# Reading an interface around an exposed tryptophan

The most distinctive residue of this site is a tryptophan, whose broad aromatic ring lies on a helix of the target. The target is a PIN domain nuclease from bacteria, and the sequence shown may be only one domain of it. Both the structures and the outcomes described here are computed: the verdicts rest on predicted interface scores, not on measured affinities, and whether any of these designs really binds is unknown.

Target sequence: MIYLTDTNVLLGAVYRADARYSSVQVAVHKLWASGHELQTTFQNFAEFWNVSTRPANRNGFGNTSAQTDTSLRYIESLFPLLPDSPDVYPVWRQLVAKYKVLGVQVHDARLVAAMIAHNVKHILTFNVTDFQRYTDEGIEVVNPATV

Starting binder sequence: SSAQFRRFYDAFIRADLEPTEAEVKAVVDEAAEQDDFGEQPTLYAYAIAKYGGLLALNGHTDGLDELKEVARRYLAANPDHPLKSMVRVVLRQR

Predicted structure:
């Protein structure tokens, strides 16, 4: 099966100092060994770069762009991109109206729309609460700690 | 299967949870000696992708062309394997 891999999992997959590192290693290796695909989106790579380069005192990793480029090359080798789809916008537009999505929540709704457009049923994320309402759309929210 | 998972675990997920570049290369070299990657296709797909990632992370470009050739052979032998997308990414690596 295909799992959409959220940004917080990608960060935990490469940064050893991240508190989630060990949980991510165990989870992704179990899923890969079972023949599951772990894919992600352009949105997740863009957020990965943002968080990686953001100063540590502003909830980032404080990395240079060169350090982030090296880390993203590693992440790219392990987490293939879902292609862009023209179906994402219409699905997202329905989701934000249906669930009355506010503010930055639009970004989680966009990931769910990408999942629906690609018939991806599982999301791998530590942000279980942020995706719980979308289980009515037929997605399963998987916390790496429970794999 | 649990046998496939155990082999994968012993190769890559031991107590330190992070195999070295040399350890992953050894699995890739084992894979490269096979015609069809047959008994361990899940392990070999991951090893090919992981070795490519470690080469990038460590700034090593030696062996990337040879790895791409192994990846091409893998995809030709296993066109429908669930992890084919990970192996295909190696072909685009700089």
């Amino acid at each position: 099966m295909i799992y959409l891999t959220d940004t917080n999992v990608l960060l935990g997959a490469v940064y050893r100092a991240d508190a989630r590192y060990s949980s991510v290693q165990v989870a992704v290796h179990k899923l890969w060994a079972s023949g599951h695909e772990l894919q992600t989106t352009f949105q997740n790579f863009a957020e990965f770069w943002n968080v990686s380069t953001r100063p540590a005192n502003r909830n980032g990793f404080g990395n240079t762009s060169a350090q982030t480029d090296t880390s993203l090359r590693y992440i790219e080798s392990l987490f293939p991109l879902l292609p862009d789809s023209p179906d994402v916008y219409p699905v997202w537009r329905q989701l934000v109206a249906k669930y009355k999505v506010l503010g930055v929540q639009v970004h989680d709704a966009r990931l769910v729309a990408a999942m629906i457009a690609h018939n991806v049923k599982h999301i791998l994320t530590f942000n279980v609460t942020d995706f719980q309402r979308y289980t009515d759309e037929g997605i399963e929210v998987v916390n790496p700690a429970t794999v | 299967s649990s046998a496939q998972f155990r082999r994968f675990y012993d190769a890559f997920i031991r107590a330190d949870l992070e195999p070295t570049e040399a350890e992953v290369k050894a699995v890739v070299d084992e894979a490269a000696e096979q015609d069809d990657f047959g008994e361990q296709p899940t392990l070999y797909a991951y090893a090919i992708a992981k070795y490519g990632g470690l080469l990038a992370l460590n700034g090593h470009t030696d062996g990337l062309d040879e790895l791409k050739e192994v990846a091409r052979r893998y995809l030709a032998a296993n066109p429908d394997h669930p992890l084919k997308s990970m192996v295909r990414v190696v072909l685009r690596q700089r």

The tryptophan is W32 of the target. H29 and A33 lie beside it on the helix, and G35, H36 and E37 follow it. L78 and P80 border it on one side; R16, Y21, Q25, R73 and Y74 extend the site further out. The binder is a helical minibinder of 94 residues. In the starting design, its Y46 and M86 pack against W32, F5 and F8 cover A33, and E18 pairs with R16. Each candidate below alters the parent sequence, meaning the best design so far.

## 1. F5L/R94E

F5, on the binder's helix 1, packs against target residues K30 and A33. R94, at the end of the chain, makes only light contact with target R73.

Carrying F5L/R94E, the binder is predicted to attach to the target less firmly, so the parent sequence stays as it was. E94 gains a salt bridge with R73, but L5 has no lasting contact, and F8 loses its packing on H29 and A33. The smaller leucine probably cannot replace the phenylalanine ring, although the two changes are not separated.

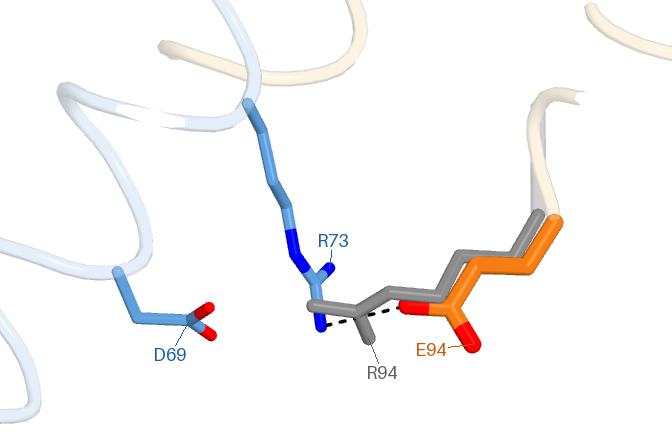
R94E in close-up, with the old side chain in gray, the new one in orange and target residues D69 and R73 in blue. These views use one predicted model apiece and draw its polar contacts as dashes; the text follows the consensus of the predictions, so the two can differ.

## 2. L17R/T42N/V89N

L17, in a binder loop, packs on target residues S22, Q25 and V26. T42, on helix 3, packs on A33, and V89, on helix 5, packs on P80.

If the parent sequence undergoes L17R/T42N/V89N, its complex with the target is predicted to form far more readily. This candidate becomes the new parent sequence. R17 holds no steady contact, but the N42 side chain hydrogen-bonds to the backbone of A33, and that of N89 to the backbone of E76. Nearby, S85 gains a backbone hydrogen bond to E37. The likely benefit is that asparagine offers polar groups to the target's backbone, though no single change can claim the gain.

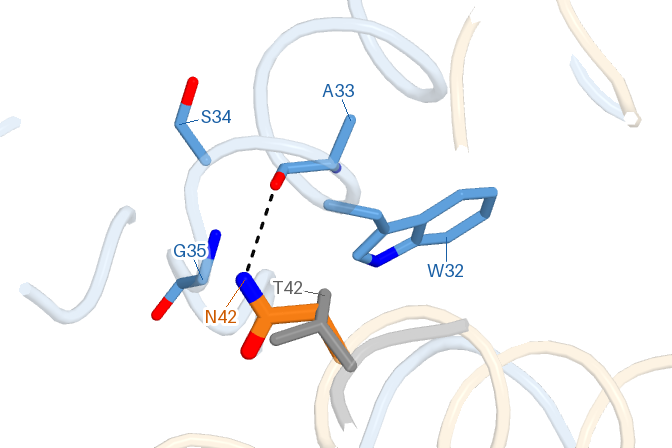
T42N in close-up, with target residues W32, A33, S34 and G35.

## 3. F5L/E18L/Y46W

F5 again packs on K30 and A33. E18, in a binder loop, packs on R16 and hydrogen-bonds to Y21. Y46, on helix 3, hydrogen-bonds to H29 and packs on both H29 and W32.

For the F5L/E18L/Y46W variant, the predicted binding affinity declines sharply, and the parent sequence is kept. L5 makes no steady contact, L18 packs on Y21 and Q25, and W46 still packs on H29 and W32 but without the hydrogen bond. F8 also loses W32 and A33. Part of the cost probably lies at E18, since a leucine side chain cannot hydrogen-bond to Y21.

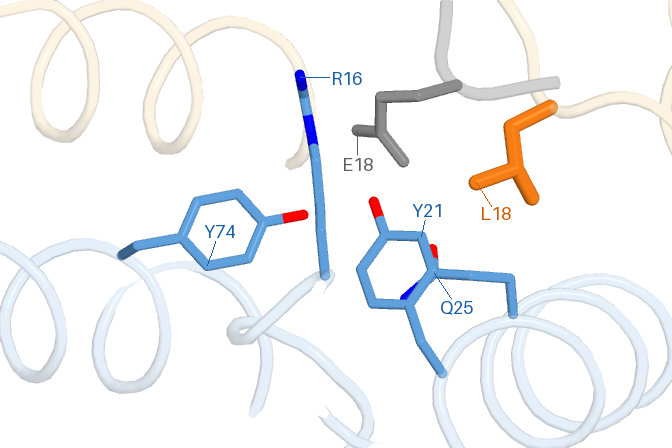
E18L in close-up, with target residues R16, Y21, Q25 and Y74.

## 4. I13D/Y46W/M86W

I13, on helix 1, packs on H29 and K30, while Y46 bonds to H29 and packs on H29 and W32. M86, on helix 5, packs on W32, L78 and P80, and its backbone hydrogen-bonds to E37.

I13D/Y46W/M86W is predicted to leave a much weaker binder, and the parent sequence stands. D13 hydrogen-bonds to H29, while W46 packs only on W32. W86 keeps all three packing partners and adds a side-chain hydrogen bond to the backbone of L78. Elsewhere, F8 loses W32, E18 loses its bond to Y21, and N42 loses its bond to A33. The bulk of two added tryptophans may disturb these neighbors.

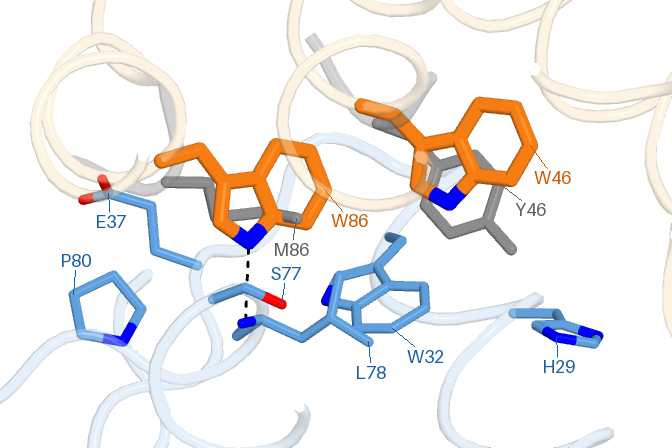
M86W and Y46W in close-up, with target residues H29, W32, E37, S77, L78 and P80.

## 5. F5E/A49G/H60D

F5 packs on K30 and A33. A49, on helix 3, makes a backbone hydrogen bond to target S77. H60, in a loop, has no steady target contact.

F5E/A49G/H60D against the parent sequence: much weaker, by prediction, so the parent sequence is retained. E5 touches nothing steadily, G49 keeps the backbone bond to S77, and D60 remains without a contact. N42 loses its bond to A33, and Y46 loses both its bond to H29 and its packing there. Charged glutamate is probably a poor substitute for phenylalanine's greasy ring, but the contributions cannot be separated.

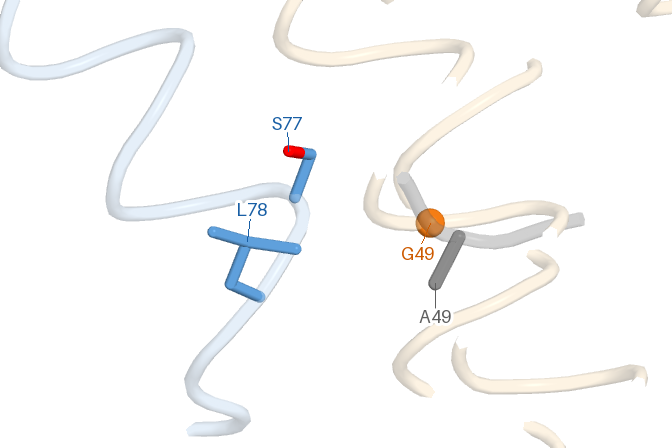
A49G in close-up, with target residues S77 and L78.

## 6. F8S/E18K/K84R

F8, on helix 1, packs on H29, W32 and A33. E18 packs on R16 and hydrogen-bonds to Y21. K84, on helix 5, only grazes E37.

Think of F8S/E18K/K84R as a large predicted downgrade to binding; the parent sequence does not change. Neither S8 nor R84 holds a steady contact, and K18 now sits close to R16, positive beside positive. F5 loses A33, I13 loses K30, and N42 loses its bond to A33. Repulsion between the like charges at R16 is a plausible part of the cost.

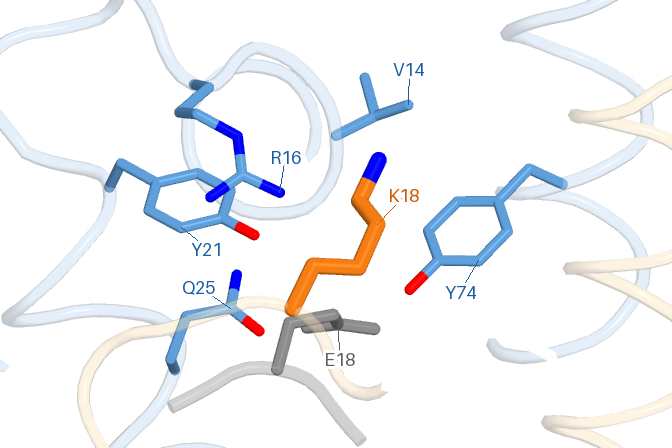
E18K in close-up, with target residues V14, R16, Y21, Q25 and Y74.

## 7. G53Y/S85Y/M86R

G53, on helix 3, makes a backbone hydrogen bond to S77. S85, on helix 5, hydrogen-bonds to E37 through both backbone and side chain and packs on P80. M86 packs on W32, L78 and P80, with a backbone bond to E37.

Carrying G53Y/S85Y/M86R, the binder is predicted to attach to the target far less firmly, and the parent sequence is kept. The whole binder shifts on the surface. Y53 packs on V14, T70 and Y74, Y85 keeps only P80, and R86 packs on W32 and S77. F8 loses W32 and A33. The added bulk, especially where glycine stood, may force the shift.

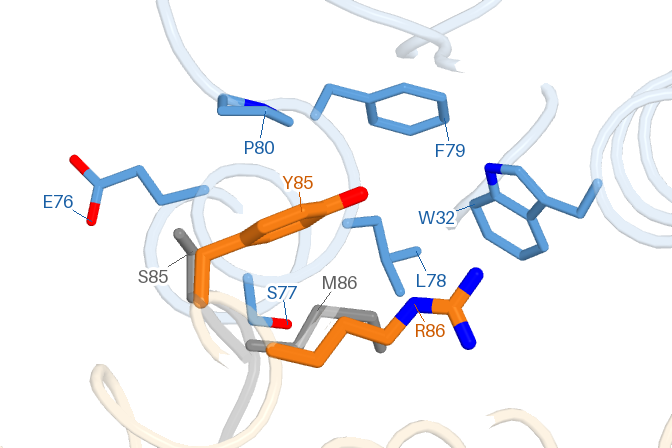
M86R and S85Y in close-up, the old binder laid onto the new pose, with target residues W32, E76, S77, L78, F79 and P80.

## 8. A49N/L83Q

A49 makes its backbone hydrogen bond to S77. L83, in the loop before helix 5, packs on G35 and E37.

If the parent sequence undergoes A49N/L83Q, its complex with the target is predicted to form far less readily, so the change is not carried forward. The N49 side chain bonds to the backbone of S77 and packs on L78. The Q83 side chain bonds to the backbones of W32 and H36 and still packs on G35. F8 loses W32, and I13 loses K30. With several polar contacts gained, the contacts alone do not explain so large a fall.

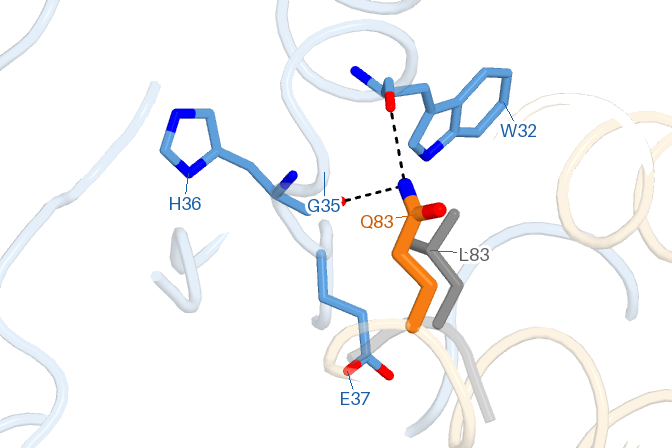
L83Q in close-up, with target residues W32, G35, H36 and E37.

## 9. K50F/G53L

K50, on helix 3, hydrogen-bonds to Y74 and packs on L78. G53, one turn along, makes its backbone hydrogen bond to S77.

For the K50F/G53L variant, the predicted binding affinity falls steeply, and the parent sequence remains. The modelled complex is too uncertain for new contacts to be read from it. Phenylalanine cannot make lysine's side-chain hydrogen bond, which may contribute, but nothing here separates it from the change at G53.

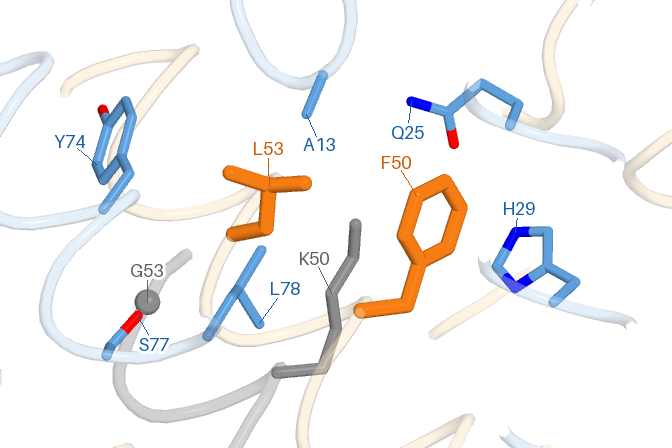
G53L and K50F in close-up, with target residues A13, Q25, H29, Y74, S77 and L78.

## 10. F5L/E18Y/Y46F

F5 packs on K30 and A33, E18 packs on R16 and bonds to Y21, and Y46 bonds to H29 while packing on H29 and W32.

F5L/E18Y/Y46F leaves the binder much weaker, according to the prediction, and the parent sequence holds its place. L5 has no steady contact. Y18 packs on R16 and Y21, and F46 packs on H29 and W32, but neither keeps the old hydrogen bond. M86 also loses P80. At position 46 the ring survives without its hydroxyl, so the lost bond to H29 is a likely part of the cost.

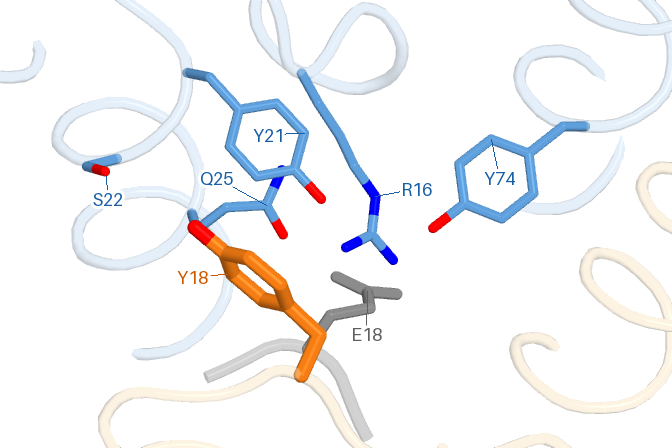
E18Y in close-up, with target residues R16, Y21, S22, Q25 and Y74.

## 11. K50F/L54V

K50 hydrogen-bonds to Y74 and packs on L78. L54, further along helix 3, only brushes Y74.

K50F/L54V against the parent sequence: again much weaker, by prediction, and not adopted. F50 packs on Y74 and L78 but makes no hydrogen bond, and V54 brushes Y74 as leucine did. E18 gains a salt bridge with R16, while F8 loses W32 and A33. Packing by the aromatic ring probably does not make up for lysine's polar contact.

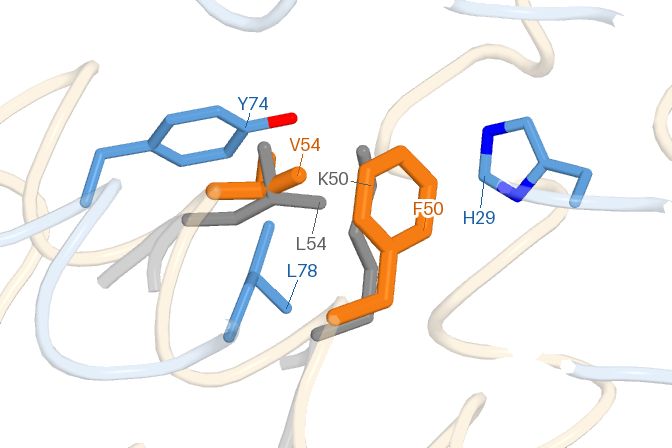
K50F and L54V in close-up, with target residues H29, Y74 and L78.

## 12. F8L/D16F/E18G

F8 packs on H29, W32 and A33. D16, in a loop, has no steady contact, and E18 packs on R16 and bonds to Y21.

Think of F8L/D16F/E18G as a severe downgrade in predicted binding; the parent sequence is unchanged. L8 finds no steady partner, F16 lightly meets S22 and V26, and G18 lightly meets Q25 and H29. F5 loses A33, and L83 loses G35. Glycine has no side chain with which to replace glutamate's contacts, a likely contributor.

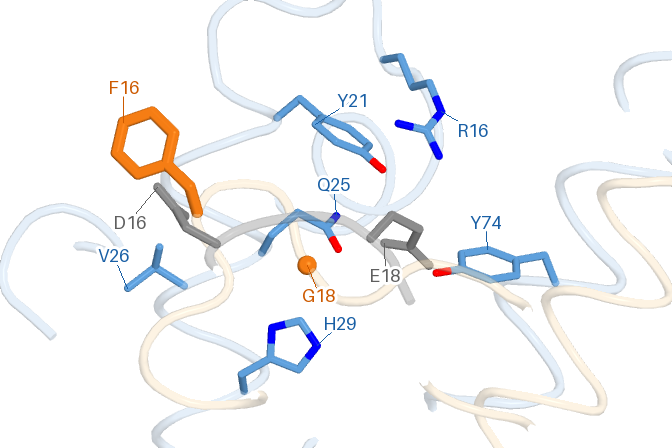
E18G and D16F in close-up, with target residues R16, Y21, Q25, V26, H29 and Y74.

## 13. F8N/E18R/A49G

F8 packs on H29, W32 and A33, E18 packs on R16 and bonds to Y21, and A49 holds its backbone bond to S77.

Carrying F8N/E18R/A49G, the binder is predicted to attach to the target far less firmly, so the parent sequence is kept. N8 has no steady contact. The R18 side chain bonds to the backbone of V14 and packs on Y74, yet its charge lies close to that of R16. G49 only skims S77 and L78. Small, polar asparagine probably cannot supply the packing that F8 provided.

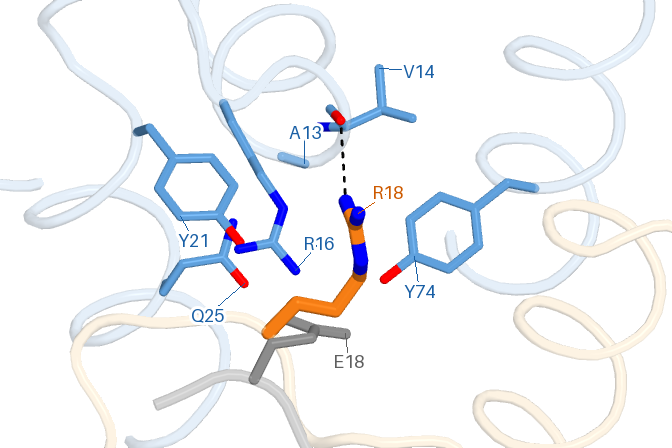
E18R in close-up, with target residues A13, V14, R16, Y21, Q25 and Y74.

## 14. F8V/L83N/S85R

F8 packs on H29, W32 and A33, and L83 on G35 and E37. S85 hydrogen-bonds to E37 and packs on P80.

If the parent sequence undergoes F8V/L83N/S85R, its complex with the target is predicted to form far less readily, and the parent sequence stays. V8 makes no steady contact, and N83 lies only lightly against W32, H36 and E37. R85 forms a salt bridge with E37 and still packs on P80. Valine, though hydrophobic, is probably too small to do the work of F8.

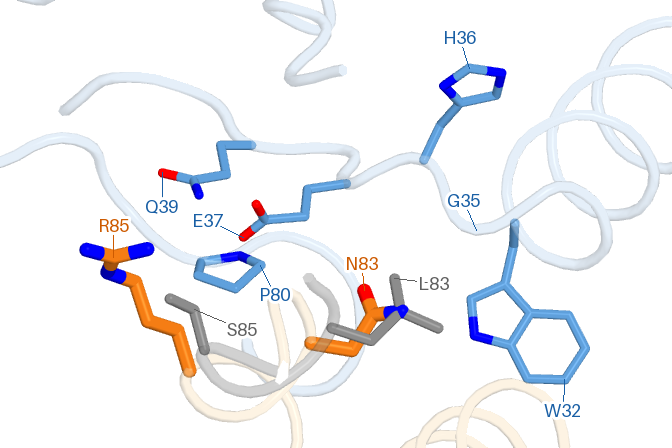
S85R and L83N in close-up, with target residues W32, G35, H36, E37, Q39 and P80.

## 15. L83R/K84E

L83 packs on G35 and E37, and K84 grazes E37.

For the L83R/K84E variant, the predicted binding affinity declines greatly, and the parent sequence is retained. The R83 side chain hydrogen-bonds to the backbones of W32 and H36 and packs on W32; E84 has no steady contact. F5 loses A33, F8 loses W32, and I13 exchanges K30 for A33. Removing lysine's positive charge near E37 may hurt, but the contacts do not settle the matter.

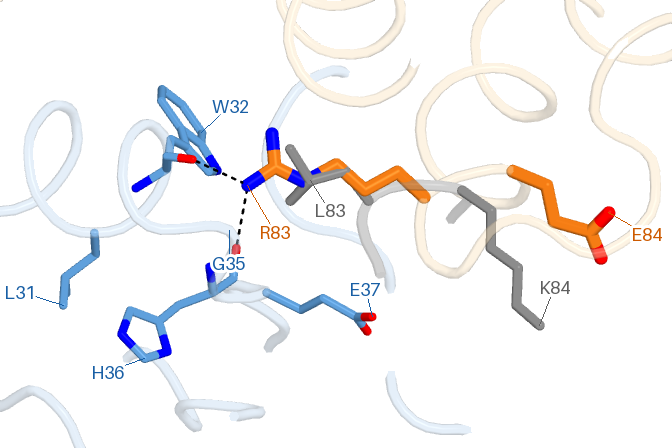
L83R and K84E in close-up, with target residues L31, W32, G35, H36 and E37.

## 16. A56I/L83F

A56, on helix 3, packs on R73. L83 packs on G35 and E37.

A56I/L83F leaves a stronger binder, by prediction, and becomes the new parent sequence. I56 still packs on R73, while F83 packs on W32 and G35. P82 takes up contact with E37, F5 reaches W32, and Y9 packs on H29. In exchange, F8 loses W32 and A33, and I13 loses H29. An aromatic ring at position 83 plausibly suits W32, though the share owed to A56I is unknown.

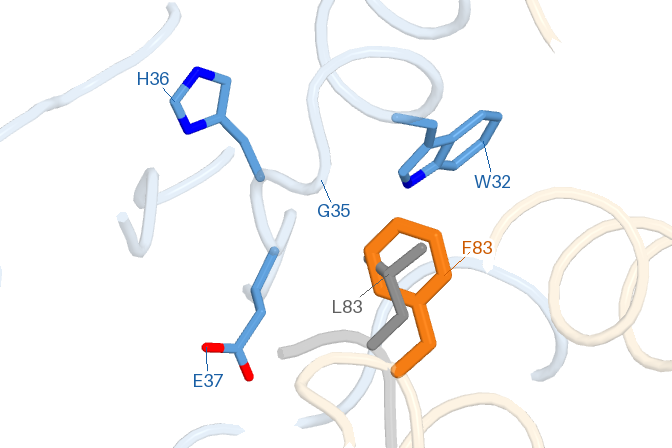
L83F in close-up, with target residues W32, G35, H36 and E37.

## The best design

The last parent sequence is the best overall. It carries L17R, T42N, A56I, L83F and V89N, and is predicted to bind far better than the starting design.

Final binder sequence: SSAQFRRFYDAFIRADREPTEAEVKAVVDEAAEQDDFGEQPNLYAYAIAKYGGLLILNGHTDGLDELKEVARRYLAANPDHPFKSMVRNVLRQR

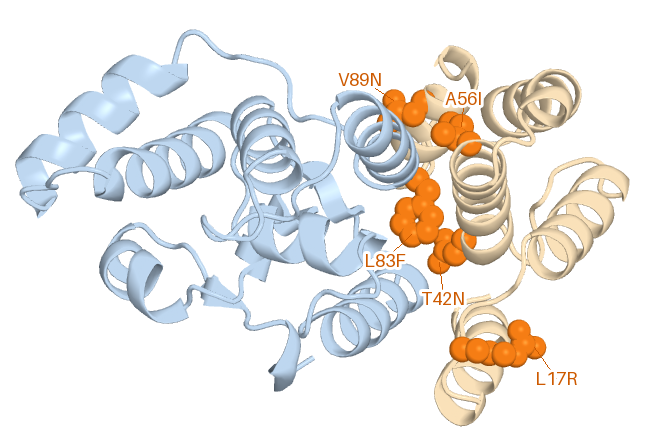
The whole final complex, with the target in pale blue, the binder in pale orange and the side chains that differ from the start as orange spheres.

## What this target wants from a binder

The predictions favor a hydrophobic, partly aromatic surface around W32. In the final design F5, Y46, F83 and M86 all pack there. Position 83 fares best as phenylalanine; glutamine, asparagine and arginine all sit in weaker candidates, each alongside other changes. Leucine or glutamate at position 5 also appears only in weaker candidates, as do tryptophan or arginine at 86.

Some positions need a polar group as well. Y46 offers H29 both a ring and a hydrogen bond, and neither tryptophan nor phenylalanine keeps both. K50 bonds to Y74, and both candidates with phenylalanine there fall far behind. N89 reaches the backbone of E76 and keeps that bond in the final design. N42 arrives in the same favorable step, but its bond to A33 is not among the final contacts.

Near R16, the predictions advise against added positive charge, and no replacement tried for E18 does well. Replacing F8 with a smaller side chain is also best avoided, even though F8 has lost its steady hold on W32 and A33 in the final design. Bulk at G53 looks risky. Most of these changes were tried in company, so the warnings about single positions remain tentative. A new hydrogen bond or salt bridge is no guarantee either: several candidates gain one and are still predicted to bind less well.